Student: The target is an acylphosphatase from Bacteroidota, or possibly one domain of it: MEHINITISGRVQGVWFRKYTQTQAIKLGIKGFVKNLPDGSVYAEAEAEQPILDRFIAWCYVGSPLSSVKEVKWEQGDVQHFSAFEIR

The starting minibinder is: SLKGLSEEEKKELFQIALGVVRAWLKEAFGEKVTKKVIKKLKKLSKKQKEQFIEMVLQALRENAKLNNASPEVRREFRKKFVERVMKWLEQQ

Tutor: The structures and binding outcomes here are all predictions, with no measured affinities behind them.

Student: Would the binder bind better or worse after R74F?

Tutor: Much worse, by prediction. R74, on the binder's fourth helix, forms a salt bridge with target E71, though it also lies near the positive K73. Phenylalanine cannot pair with a charge, which may be the problem, but the mutant has no reliable placement on the target to examine.

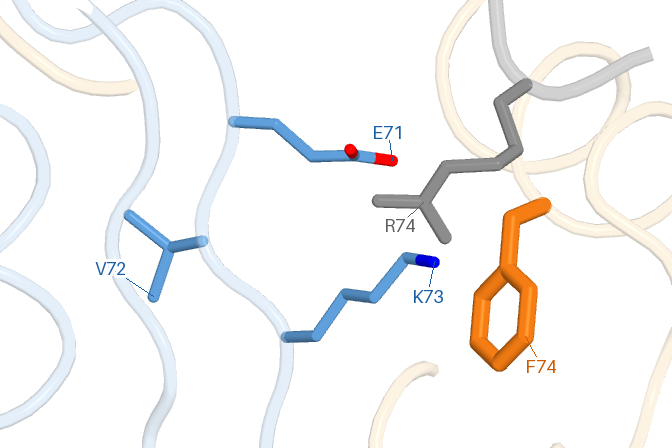
R74F near target E71, V72 and K73, with the old side chain gray, the new one orange and target residues blue. These views use one predicted model apiece and draw its polar contacts as dashes; a bond that most other predictions lack is treated as absent in the text.

Student: Is the R78E mutant better, worse or the same as the best design so far?

Tutor: Worse, as modelled. Binder R78, a turn along that helix, also bridges to target E71, while glutamate keeps no steady contact. Binder R74 gains a hydrogen bond to the target's V72 backbone and eases away from K73, but that apparently cannot repay the lost charge pair.

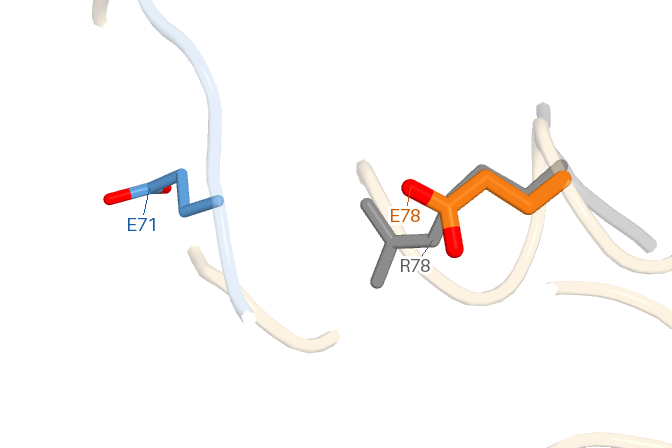
R78E shown with target E71.

Student: Is the R74Q version a better binder?

Tutor: No, it is predicted to be far poorer. Glutamine gives up the bridge to target E71 and only grazes K73. Binder R78 loses its bridge too, and binder N67 loses its hold on K73, although V20 settles against target A58. Polarity alone seems insufficient here.

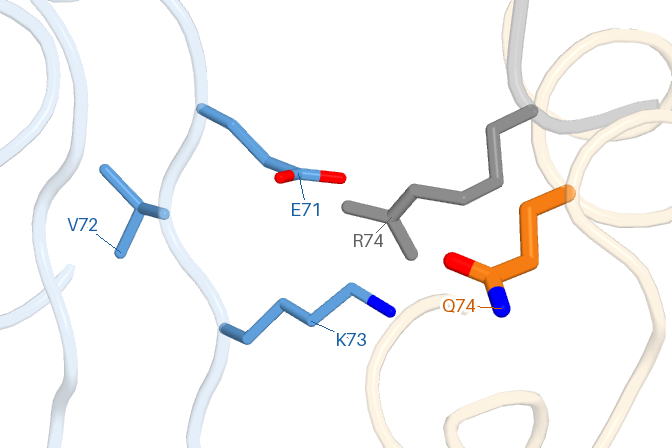
R74Q beside target E71, V72 and K73.

Student: Any binding benefit from V20F?

Tutor: None, it is a large predicted liability. V20, on the binder's first helix, just brushes target A58, Y61 and V62. The mutant cannot be placed with confidence, so I can only suspect that the ring is too bulky for that space.

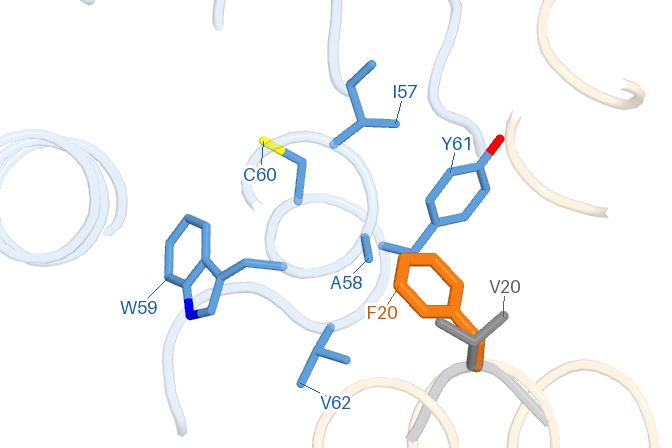
V20F laid onto the earlier design's pose, with target residues I57 through V62.

Student: After R61A, would the binder hold the target more tightly or less?

Tutor: Far less tightly, the prediction says. R61, on the binder's third helix, forms a salt bridge with target D54, and alanine has neither the reach nor the charge for it. That pair may help position the binder, though the mutant's pose is too uncertain to tell.

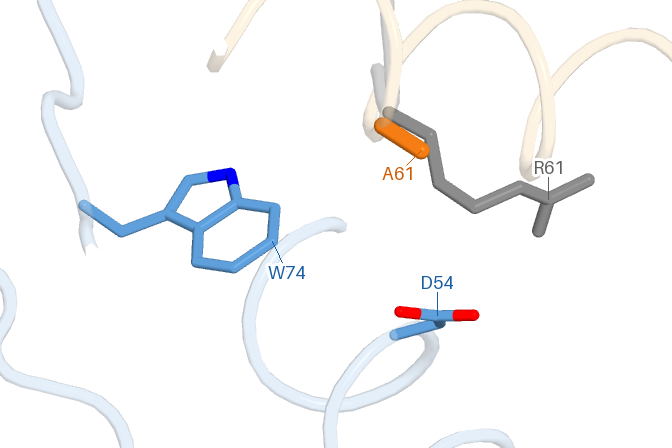
R61A with target D54 and W74.

Student: How does A64F compare with the best design so far?

Tutor: It is computed to be much worse. A64, on the binder's third helix, rests against target W74. Phenylalanine still does, but the backbone of nearby binder N67 loses its hydrogen bond to target K73. The larger group may push the binder's loop off the target's strand.

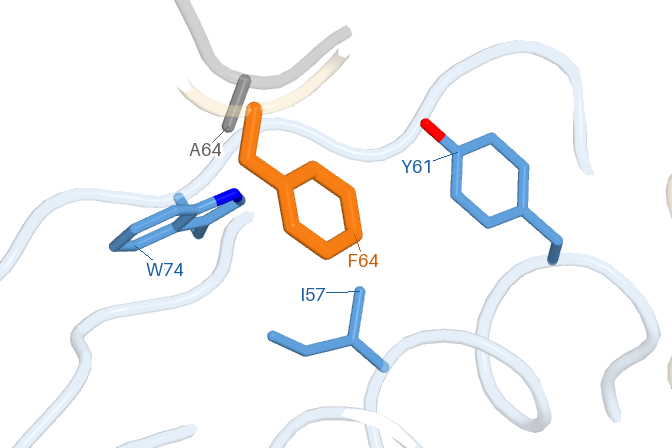
A64F among target I57, Y61 and W74.

Student: Is the L57I mutant a better binder?

Tutor: No, they are predicted to be on par. Leucine, on the binder's third helix, lightly touches target D54 and A58. Isoleucine sits more firmly against D54, and binder R74 draws closer to target E71, but the extra packing brings no clear gain. L57 stays.

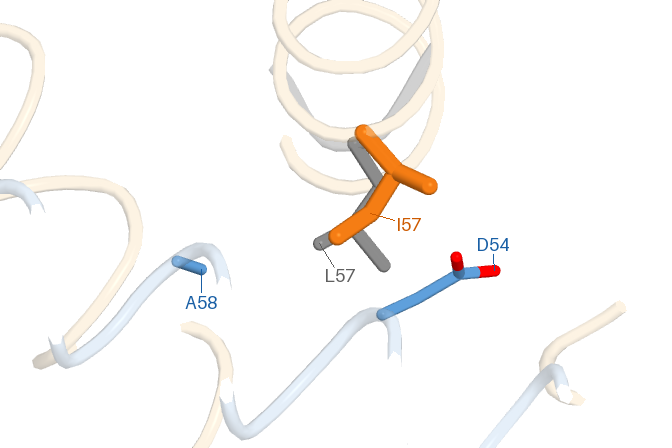
L57I next to target D54 and A58.

Student: Does binding gain anything from V20I?

Tutor: Yes, a large predicted benefit. Where the binder's valine only skims the target helix, isoleucine nestles against A58 and Y61. It adds one carbon while keeping valine's branching near the backbone, which probably fills a small nonpolar gap without the bulk of phenylalanine. This becomes the best design so far, and I20 is carried forward.

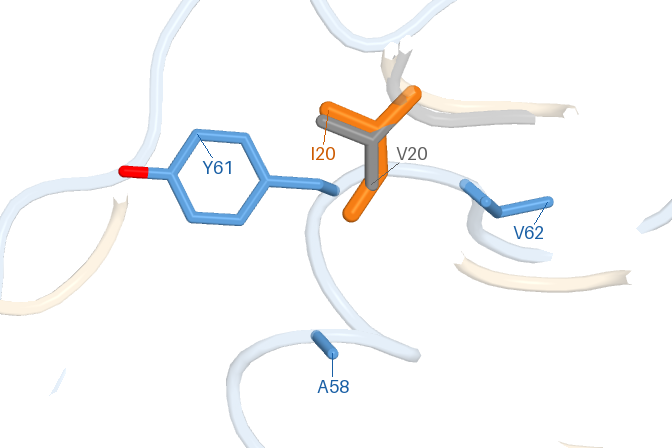
V20I facing target A58, Y61 and V62.

Student: Would binding be better or worse after K11E?

Tutor: Neither, it is expected to be similar. Position 11 is on the binder's first helix, but neither lysine nor glutamate there makes a lasting contact with the target, which likely explains why reversing the charge matters so little. K11 stays.

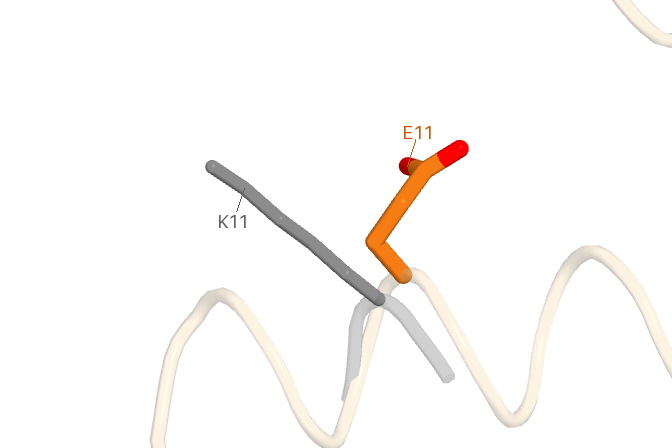
K11E, with no target residue close enough to be drawn.

Student: Is I20L better, worse or the same?

Tutor: Much worse, in the model. Leucine meets target A58 and Y61 as isoleucine does, so the local contacts don't explain it. Elsewhere, binder E9 loses its salt bridge to target R55 and binder N67 its packing against K73, while R74 gains a hydrogen bond to the target's V72 backbone. Perhaps the different branching shifts how the binder sits.

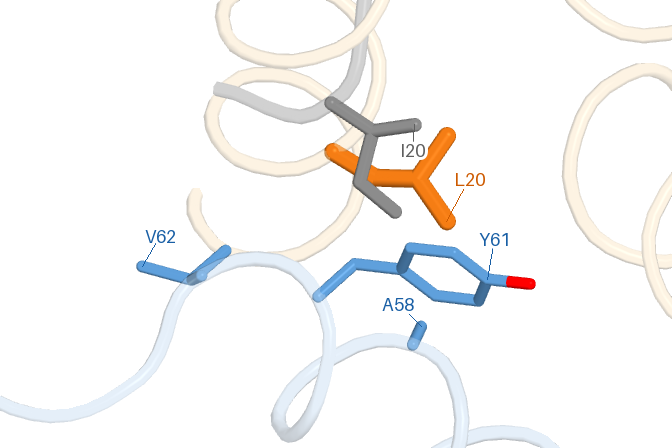
I20L alongside target A58, Y61 and V62.

Student: Is the E12F version a better binder than the best design so far?

Tutor: No, it is expected to be far poorer. E12, on the binder's first helix, pairs with target K27. Phenylalanine instead leans on target Q24 and W59, and binder I16 picks up V62, but the bridge from binder E9 to target R55 also goes. The new packing seems a poor trade for those charge pairs.

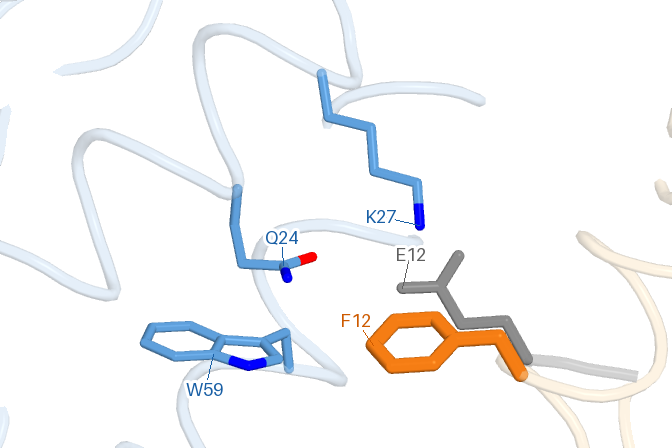
E12F with target Q24, K27 and W59.

Student: Any benefit from A64G?

Tutor: None, it is a predicted liability. Without alanine's methyl group, the binder hardly reaches target W74, and glycine also tends to loosen a helix. Since phenylalanine fares badly too, the position appears to suit a small side chain that can still touch the ring.

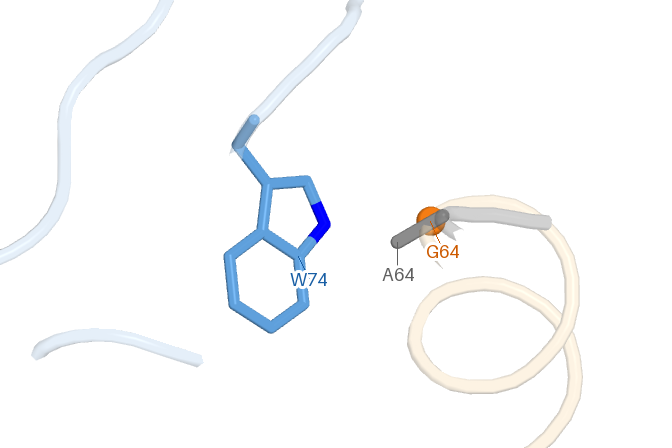
A64G opposite target W74.

Student: Would the binder do better or worse with N63H?

Tutor: Better, as predicted. Asparagine, on the binder's third helix, hydrogen-bonds to target Y61. Histidine keeps that bond and also lays its ring against the tyrosine, while binder R74 gains a hydrogen bond to the target's V72 backbone. Adding packing without giving up the polar contact is the likely advantage. The best design so far now carries I20 and H63.

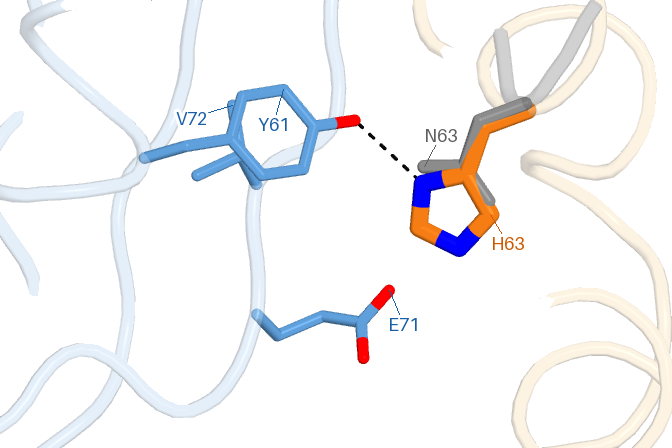
N63H with target Y61, E71 and V72.

Student: Where does L60K stand against that design?

Tutor: It is modelled as far worse. L60, on the binder's third helix, covers target A58 and Y61. With lysine the binder adopts a different pose, in which the new side chain hydrogen-bonds to the backbone of target V62, S64 and S67 and touches P65. A charge is probably unwelcome on the original nonpolar patch.

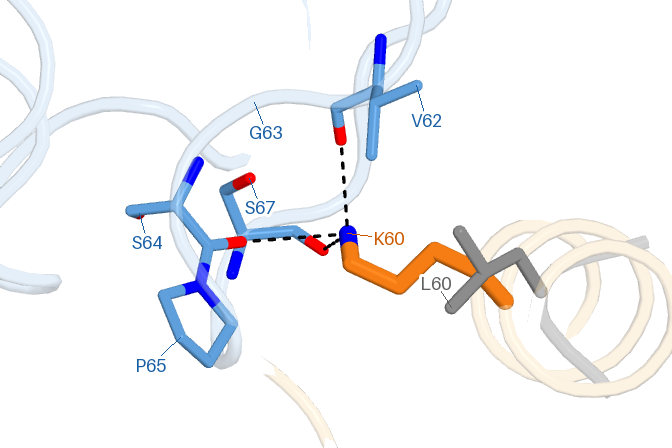
L60K with the old binder laid onto the new pose, showing target V62, G63, S64, P65 and S67.

Student: With I20 and H63 in place, is the R74F mutant a better binder?

Tutor: No, the prediction makes it much poorer. The binder's arginine here bridges to target E71, hydrogen-bonds to the V72 backbone and lies against K73. Phenylalanine merely grazes E71. Binder R78 loses its bridge, and binder N67 loses both its packing on K73 and its bond to the target's W74 backbone. Together with the glutamine mutant, this suggests that R74 steadies its neighbours along the strand.

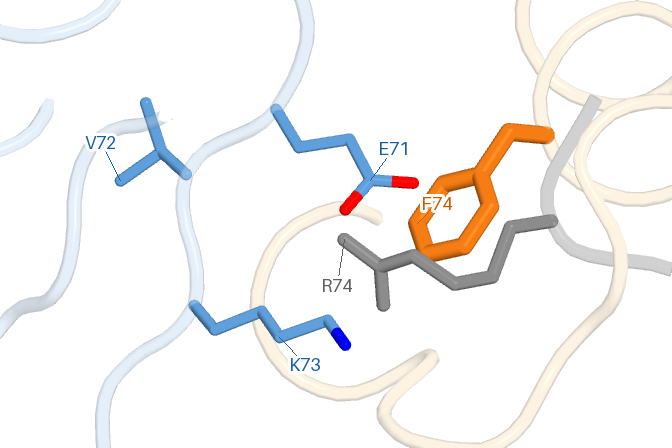
R74F in the design carrying I20 and H63, near target E71, V72 and K73.

Student: Does N67S help binding?

Tutor: No, it carries a large predicted cost. N67, in a binder loop, hydrogen-bonds through its own backbone to target K73 and also bonds to the backbone of target W74. Serine still touches K73 but makes neither bond. Binder I16, I20 and W24 lose packing against target W59, A58 and Y61 respectively, though I16 gains V62 and binder R61 presses against target Q50 and D54. Serine may be too short to anchor the loop, letting the whole interface slip.

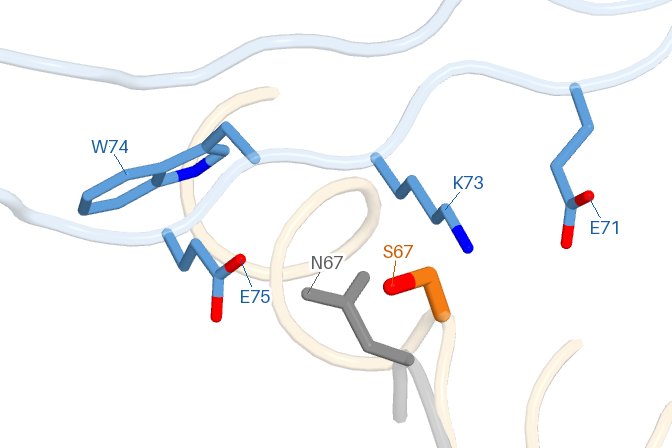
N67S by target E71, K73, W74 and E75.

Student: Better or worse after E9R?

Tutor: Worse, according to the model. E9, on the binder's first helix, forms a salt bridge with target R55. Arginine rests against target K27 but puts a positive charge near both K27 and R55. Attraction presumably turns to repulsion, and a new contact from binder L5 to R55 does not offset it.

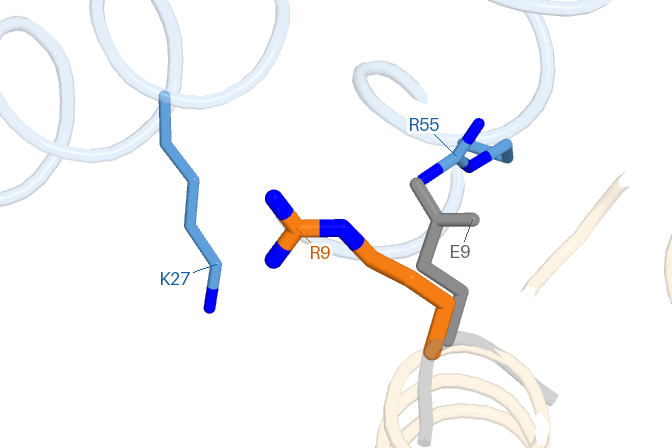
E9R near target K27 and R55.

Student: Is L60I better, worse or the same as the best design so far?

Tutor: About the same, by prediction. Isoleucine keeps leucine's contacts with target A58 and Y61, adds I57, and hydrogen-bonds through its backbone to target W74. The additions bring no clear gain, so either nonpolar shape seems acceptable, and L60 stays.

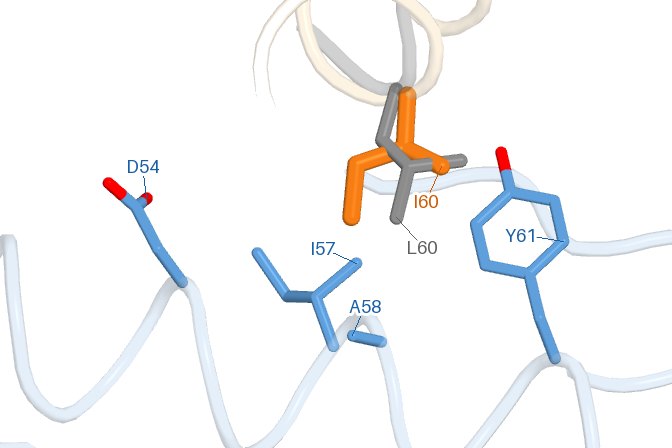
L60I with target D54, I57, A58 and Y61.

Student: Which design is best overall?

Tutor: The one carrying V20I and N63H, which is predicted to bind far better than the start and has a confidently modelled interface: SLKGLSEEEKKELFQIALGIVRAWLKEAFGEKVTKKVIKKLKKLSKKQKEQFIEMVLQALREHAKLNNASPEVRREFRKKFVERVMKWLEQQ

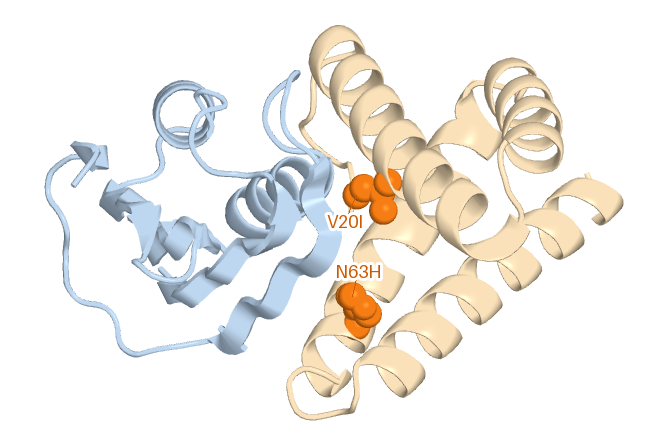
The final complex, with the target pale blue, the binder pale orange and the side chains that differ from the start as orange spheres.

Student: What does this target want from a binder?

Tutor: The predictions favor a closely fitted nonpolar centre over target A58, W59 and Y61, supplied by binder I16, I20, W24 and L60. Position 20 is particular, preferring isoleucine to valine, leucine or phenylalanine, whereas position 60 accepts leucine or isoleucine but not lysine. Histidine at binder 63 offers Y61 both a hydrogen bond and a ring, and alanine at 64 is the favored size against target W74.

Around that centre, they favor complementary charges: binder E9 and E12 facing target R55 and K27, binder R61 facing D54, and binder R74 and R78 facing E71. Asparagine at binder 67 ties the loop to the target's strand at K73 and W74. The changes to avoid are neutralizing or reversing those charges, shortening N67, and putting bulky rings at 20 or 64. Extra contacts alone promise little, since the mutations predicted to help improve the fit around Y61 while leaving the surrounding salt bridges and hydrogen bonds intact.